Edits to an antibody Fv against a DUF721 domain-containing protein

An aspartate in a loop between helical segments marks this site on a DUF721 domain-containing protein from the Bacteroidota/Chlorobiota group. All structures and binding effects here are predicted by computation, and none is measured.

Target sequence: MVLIDFRKHAKKQTTLHDEIGDLIGAIKKQKKERFDFWYLAVGEKIGKIAAPTFKKHGVLYVTVVNPVSRFELTRMKQEILEKVNGILDENKKLKDIIFK

Starting Fv: VH: EVQLVQSGAEVKKPGASVKVSCKASGYTFTDASIHWVRQAPGQGLEWMGRIDAEDGETNYAQKFQGRVTMTRDTSISTAYMELSRLRSDDTAVYYCARKGLIYWGQGTLVTVSS VL: QSVLTQPPSVSEAPRQRVTISCSGSSSNIDSENMHWYQQLPGKAPKLLIYYRKYPFAGVSDRFSGSKSGTSASLAISGLQSEDEADYYCAAWDSGTNEYVFGGGTKLTVL

Here is the predicted structure of the unmutated complex.
Amino acid sequence: MVLIDFRKHAKKQTTLHDEIGDLIGAIKKQKKERFDFWYLAVGEKIGKIAAPTFKKHGVLYVTVVNPVSRFELTRMKQEILEKVNGILDENKKLKDIIFK
Amino acid sequence: EVQLVQSGAEVKKPGASVKVSCKASGYTFTDASIHWVRQAPGQGLEWMGRIDAEDGETNYAQKFQGRVTMTRDTSISTAYMELSRLRSDDTAVYYCARKGLIYWGQGTLVTVSS
Amino acid sequence: QSVLTQPPSVSEAPRQRVTISCSGSSSNIDSENMHWYQQLPGKAPKLLIYYRKYPFAGVSDRFSGSKSGTSASLAISGLQSEDEADYYCAAWDSGTNEYVFGGGTKLTVL
Repeated sequence: MVLIDFRKHAKKQTTLHDEIGDLIGAIKKQKKERFDFWYLAVGEKIGKIAAPTFKKHGVLYVTVVNPVSRFELTRMKQEILEKVNGILDENKKLKDIIFK
Repeated sequence: EVQLVQSGAEVKKPGASVKVSCKASGYTFTDASIHWVRQAPGQGLEWMGRIDAEDGETNYAQKFQGRVTMTRDTSISTAYMELSRLRSDDTAVYYCARKGLIYWGQGTLVTVSS
Repeated sequence: QSVLTQPPSVSEAPRQRVTISCSGSSSNIDSENMHWYQQLPGKAPKLLIYYRKYPFAGVSDRFSGSKSGTSASLAISGLQSEDEADYYCAAWDSGTNEYVFGGGTKLTVL
């Protein structure tokens, strides 16, 4: 009976899996902290289907899970922009939000 | 969860300076300004100014221009407010607040007495 | 000195509704961002309403805000003893590039 080192292989695979999971969790935490104004403004329901990815030159880029929601959120852009800018500092206000 | 934790109470003589610290956690410190607001005993709130945590740019209320200095240390996510040439009517609780005055620290009592 | 004008005090019975006014100008309340804060005795201010009418996360729907021209209002329905506090309006002022506060309103629930 060949004693394959299942513990060493399982430990290594489990450790790698845990390391990837920790990295994914850290990335999610950083995005949530960087864009917390978004989640405060739009709430949990919209936050689950639309997440900001980056900001450039005063424009916030938000990834939406499907085209129907993207269309609906684009129609609501003025209200969403008001809410977000109501939370942001005066010198940090967004010019626009792009739903993609 | 966002937290702003301020340094402890201080007692100062007229003519001295005070430096209050405000340590931030739960968000990316450089993405938001830190505001300073004070409240004299039994009085209302008074905005003193703000500092952009990213580049250190400041905006001081005219009333405090020339006496207040706001700084930050991004390596420890901490903002500072220094008020110089203290006088008795500077006795107040000093608050730091983040991002358009949404999250507030617990306040720091500064007492100026001879 | 308050740039924004609030009544110094208001009172009303439990379960009733009270309104707190905030009077400003074209350079602040009318055109700029404004908020409402609750300050319980001995505590830091707490954001209730941002950008005139939007409740902040976790704020009871008994609190509502509105704005008309250079005036804003905070309404509190179903008054409870724990609503006894000081209430402040605050706004950005584009003329001075400063945040300005109202003088505060002390709410008493009788």

H: and L: denote the binder's heavy and light chains, each numbered sequentially, and unprefixed residues belong to the target. Initially, that aspartate, D89, hydrogen-bonds with H:S33, H:H35 and the H:G100 backbone, while light-chain tyrosines cover the helix from E82 to I87. The starting Fv is the first running best.

(1) After an edit of Y to W at position H:27, in CDR-H1, predicted affinity holds about level. The tyrosine grazes E33 and D36, and the tryptophan only E33. Losses elsewhere, including the H:R98 salt bridge to D36, bring no evident penalty. The running best stands.

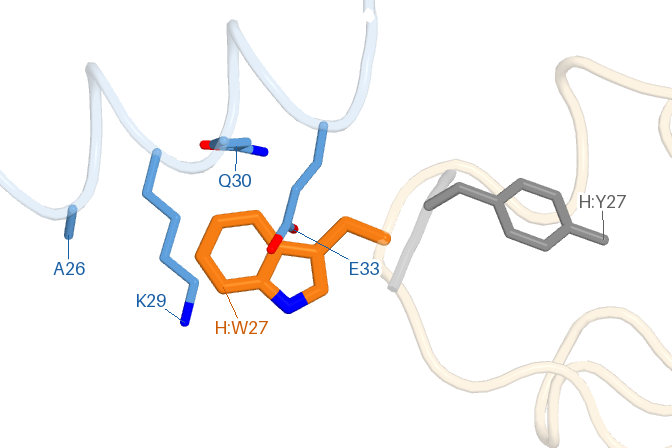
Y to W at H:27 near A26, K29, Q30 and E33, the old binder overlaid on the new pose, with the old side chain gray, the new orange and target residues blue. Throughout, dashed lines are the polar contacts of just the one model drawn; the discussion ignores those that don't recur across predictions.

(2) The candidate carrying Y to R at position L:50 and F to V at position L:56 falls far below the running best in predicted binding. Framework residue L:Y50 lies against K83, G86 and I87, and L:F56 in CDR-L2 against L40. The candidate cannot be placed reliably. Lost aromatic packing is a plausible cause, though neither edit is isolated.

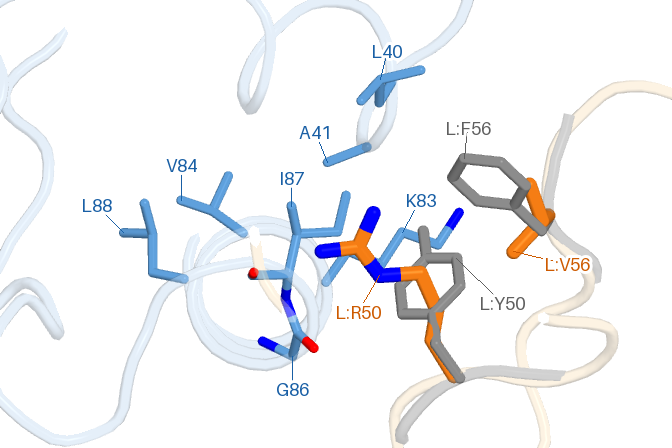
Y to R at L:50 and F to V at L:56, overlaid on the earlier pose near L40, K83, G86 and I87.

(3) With Y to V at position L:50, modelled binding deteriorates. Valine still meets G86 and I87 but no longer K83, suggesting it is too short. L:H35 replaces L:N33 in bonding to the G86 backbone, and H:K99 loses contact with I87 and L88. Tyrosine stays.

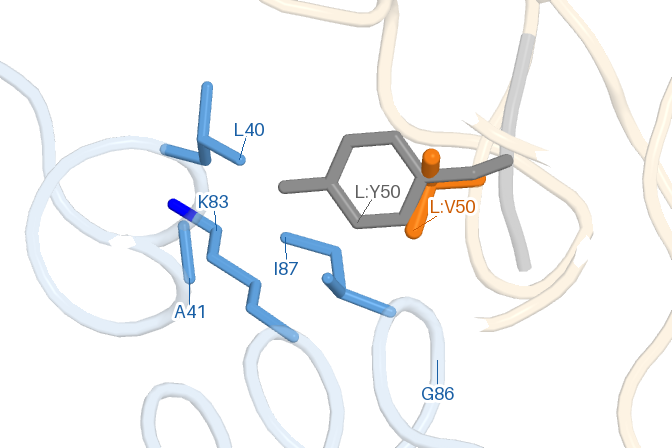
Y to V at L:50, near K83, G86 and I87.

(4) The pairing of D to W at position H:52 and Y to Q at position L:51 is predicted to underperform the running best by a wide margin. It removes a CDR-H2 aspartate that hydrogen-bonds to N91 and salt-bridges K92, along with a CDR-L2 ring resting on E82 and G86. No dependable pose emerges, and either loss could be responsible.

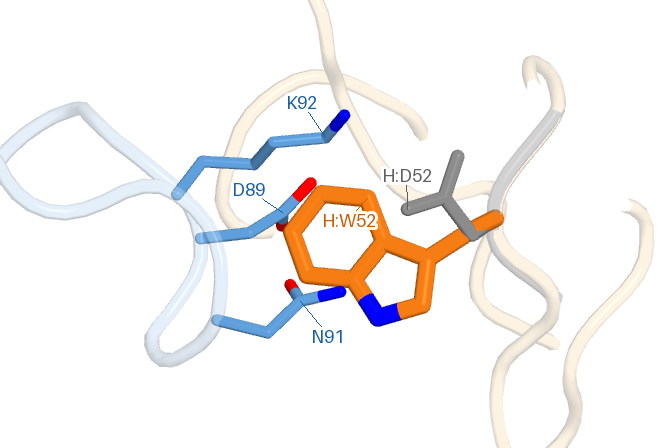
D to W at H:52, overlaid on the earlier pose near D89, N91 and K92.

(5) Combining K to S at position H:99 with Y to R at position L:54 likely disfavors complex formation strongly. The CDR-H3 lysine pairs with D36 and touches F37, I87 and L88, while the CDR-L2 tyrosine hydrogen-bonds to E82 and leans on K83. The new pose is uncertain, leaving each edit's share unknown.

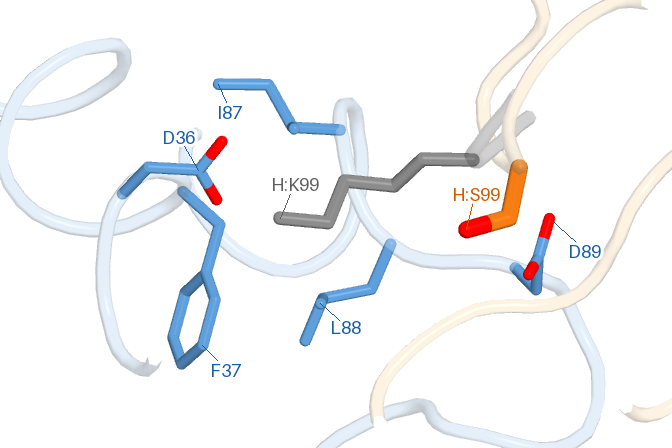
K to S at H:99, overlaid on the earlier pose near D36, F37, I87 and L88.

(6) Taken on its own, Y to K at position L:51 appears to disfavor binding in the model. Lysine could in principle pair with E82, but no reliable pose results. Since glycine has no side chain, G86 probably offers a flat patch better suited to a ring.

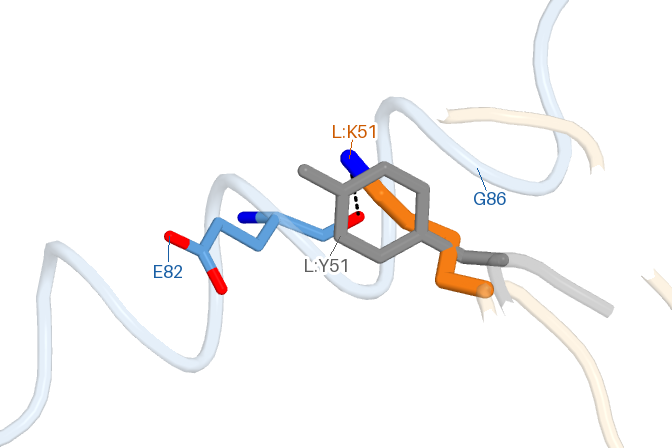
Y to K at L:51, near E82 and G86.

(7) As a result of Y to R at position L:51, predicted affinity drops sharply. The placement is again uncertain. Even arginine's planar, charged tip seems no substitute for tyrosine over E82 and G86.

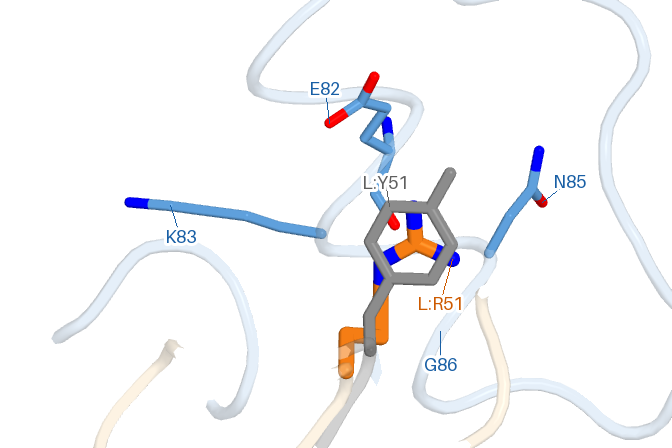
Y to R at L:51, near E82, K83, N85 and G86.

(8) A candidate with Y to D at position L:51 and Y to N at position L:99 trails the running best heavily in computed binding. Its pose is unresolved. L:Y99, in CDR-L3, only brushes E90, so suspicion falls on the lost L:51 ring and an acid near E82, although the edits are not separated. None of the candidates so far is kept.

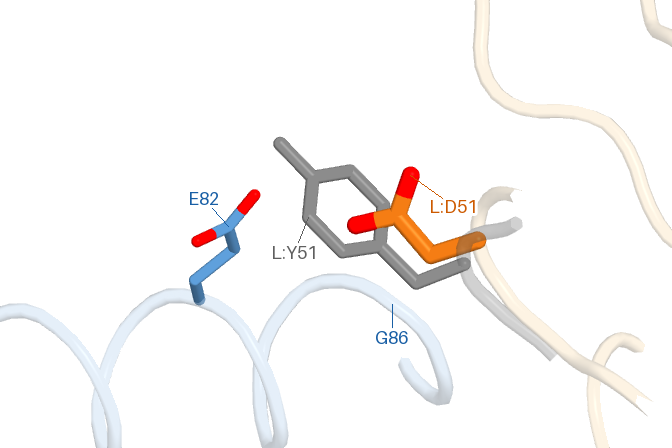
Y to D at L:51, near E82 and G86.

(9) With R to M at position H:50, in CDR-H2, predicted binding holds roughly steady. Arginine only skims E90 and N91, and methionine makes no lasting contact, so little seems at stake in this setting. Arginine stays.

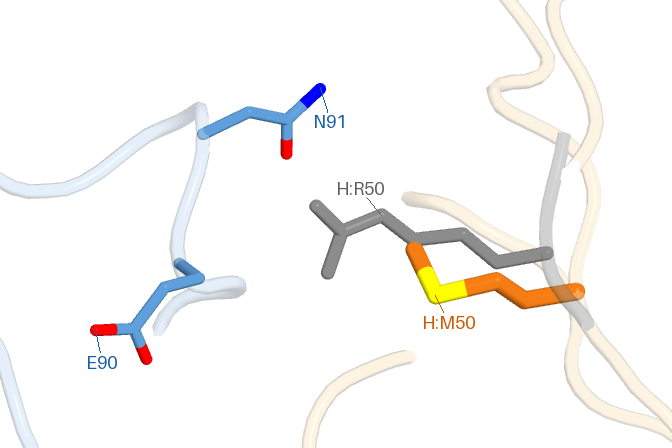
R to M at H:50, near E90 and N91.

(10) The edit G to N at position H:100, in CDR-H3, is predicted to outperform the running best. Asparagine preserves glycine's backbone hydrogen bond to D89, adds bonds to the backbone of G86 and L88, and nestles against L88 as H:K99 loses that contact. A small amide plausibly suits the exposed backbone where the helix ends. This becomes the running best.

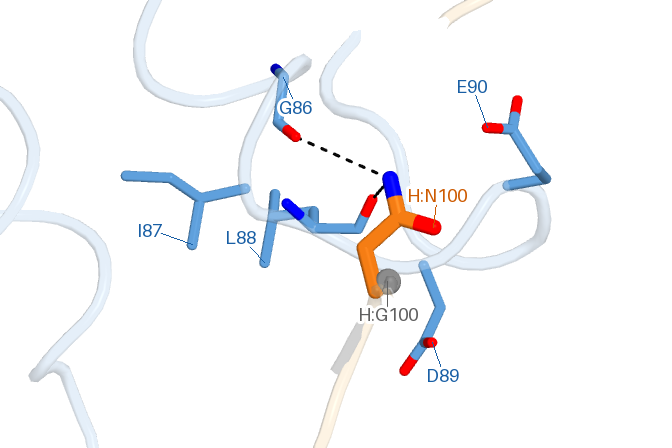
G to N at H:100, near G86, L88 and D89.

(11) Changing S to K at position H:33, in CDR-H1, likely disfavors complex formation. Lysine keeps the backbone bond to D89, lies against that residue and hydrogen-bonds to N91, while H:R50 gains a salt bridge to E90. However, H:D52 loses N91, H:K99 loses F37 and H:N100 loses its backbone bond to D89. The long side chain may unsettle its neighbors, and it is not kept.

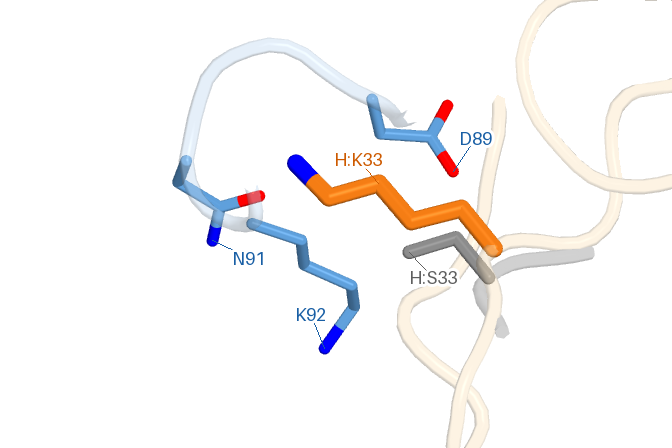
S to K at H:33, near D89, N91 and K92.

(12) Together, R to K at position H:98 and Y to W at position L:50 appear to disfavor modelled binding severely. In CDR-H3, lysine retains arginine's salt bridge to D36. Tryptophan keeps K83 and I87 but trades G86 for A41, and L:Y54 loses its bond to E82. An oversized ring is a possible but untested explanation. Both edits are dropped.

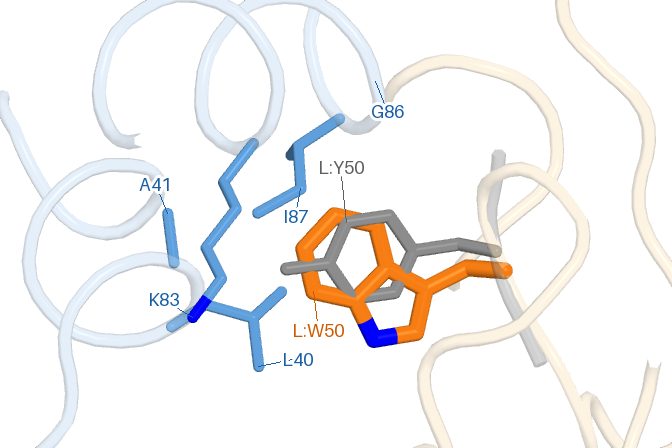
Y to W at L:50, near A41, K83, G86 and I87.

(13) As a result of S to N at position H:33 and K to D at position H:99, predicted affinity increases. Where serine offers a backbone bond to D89, asparagine hydrogen-bonds to both D89 and N91. Aspartate gives up lysine's contacts with D36 and F37, only grazing I87 and D89. H:R50 now salt-bridges D89, and the H:N100 backbone bond shifts from D89 to I87. The richer network around D89 may explain the gain, and both edits carry forward.

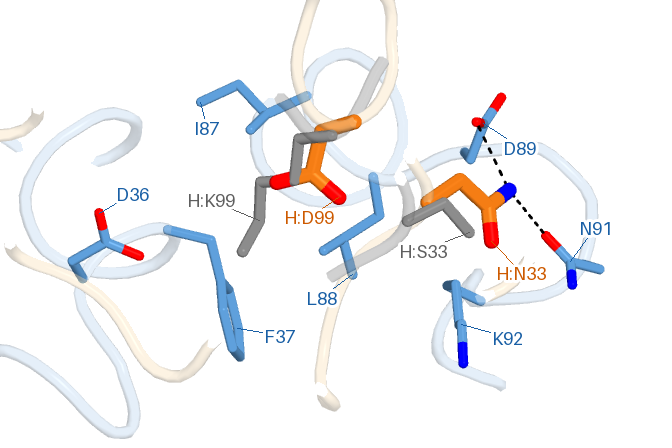
K to D at H:99 and S to N at H:33, near D36, F37, D89 and N91.

(14) The candidate bearing D to N at position H:99 and Y to S at position L:54 underperforms the running best in predicted binding. H:99 remains marginally engaged, but serine forfeits tyrosine's hydrogen bond to E82 and its cover over E82 and K83. The bonds from H:R50 to D89 and from H:N100 to L88 also disappear. Either edit may contribute, and neither is kept.

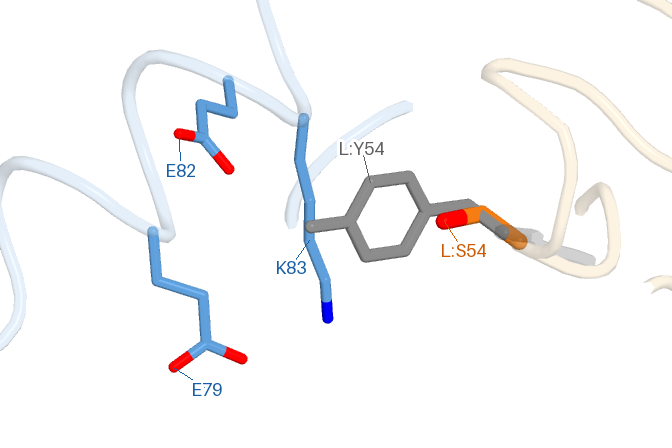
Y to S at L:54, near E79, E82 and K83.

(15) With D to E at position H:31 and I to T at position H:102, computed binding improves. In CDR-H1, the longer glutamate keeps the salt bridge to R34, lies along it and also reaches K55. Nearby H:T28 gains hydrogen bonds to the backbone of E33 and R34. In CDR-H3, threonine touches I87 as isoleucine does, while H:N100 sheds some contacts and H:D99 nears the like-charged D89. The CDR-H1 gains may outweigh these costs, though neither edit is tested alone. Both join the running best.

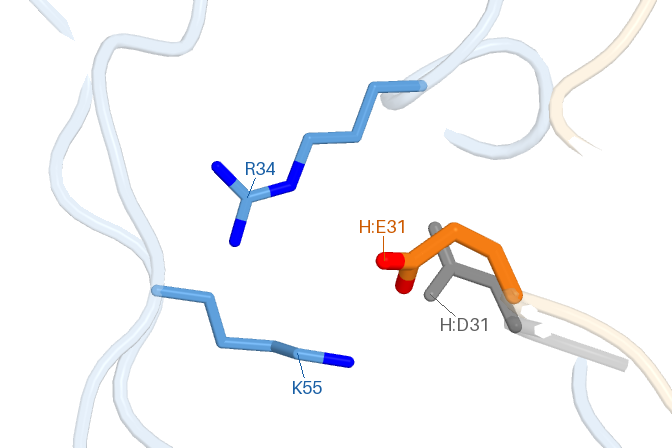
D to E at H:31, near R34 and K55.

(16) The pair T to V at position H:28 and R to G at position H:98 is predicted to underperform the running best greatly. Valine still touches R34 but lacks threonine's hydroxyl, and the bonds to the E33 and R34 backbone vanish. Glycine abandons the D36 salt bridge. H:E31 also loses K55 and H:R50 loses D89, so the damage seems widespread. Neither edit is retained.

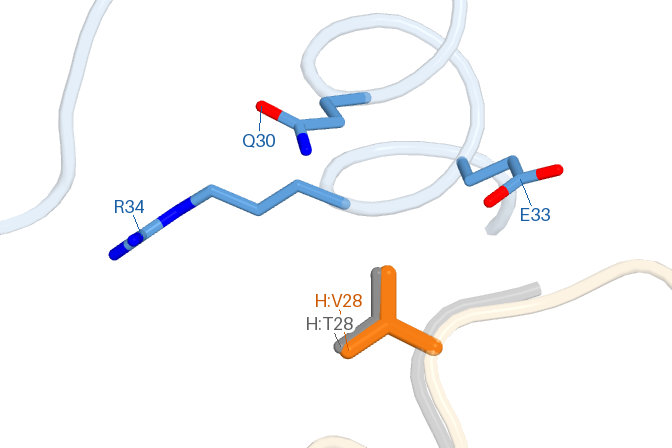
T to V at H:28, near Q30, E33 and R34.

Candidate 15 is the overall best, with a confidently modelled interface and far better predicted binding than the start. Its edited residues are H:E31, H:N33, H:D99, H:N100 and H:T102.

Final Fv: VH: EVQLVQSGAEVKKPGASVKVSCKASGYTFTEANIHWVRQAPGQGLEWMGRIDAEDGETNYAQKFQGRVTMTRDTSISTAYMELSRLRSDDTAVYYCARDNLTYWGQGTLVTVSS VL: QSVLTQPPSVSEAPRQRVTISCSGSSSNIDSENMHWYQQLPGKAPKLLIYYRKYPFAGVSDRFSGSKSGTSASLAISGLQSEDEADYYCAAWDSGTNEYVFGGGTKLTVL

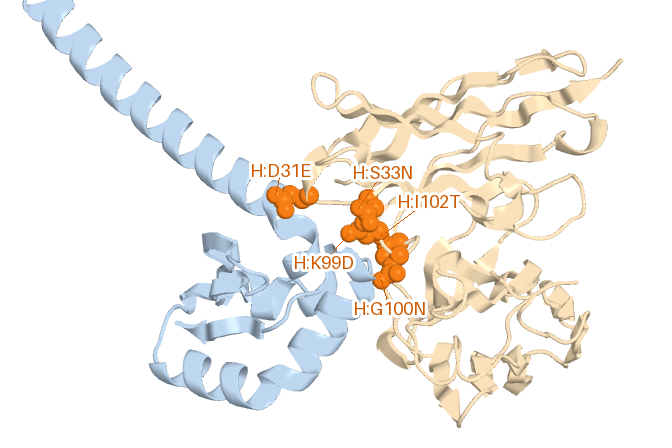
The whole final complex, with the target pale blue, the binder pale orange and side chains that differ from the start as orange spheres.

The predictions favor a polar network around D89, with compact amides at H:33 and H:100, histidine at H:35 and arginine at H:50. They favor charge pairing at the flanks, with H:E31 facing R34 and K55, H:D52 facing K92 and H:R98 facing D36, supported by H:T28 bonding to the target backbone. Much of this evidence comes from paired edits.

Over the helix from E82 to I87, the predictions favor tyrosines at L:50 and L:51 and, less directly, at L:54, with L:F56 and H:Y103 covering L40. They argue against shrinking L:50, lysine at H:33, and exchanging the L:51 ring for a positive charge merely because E82 is near.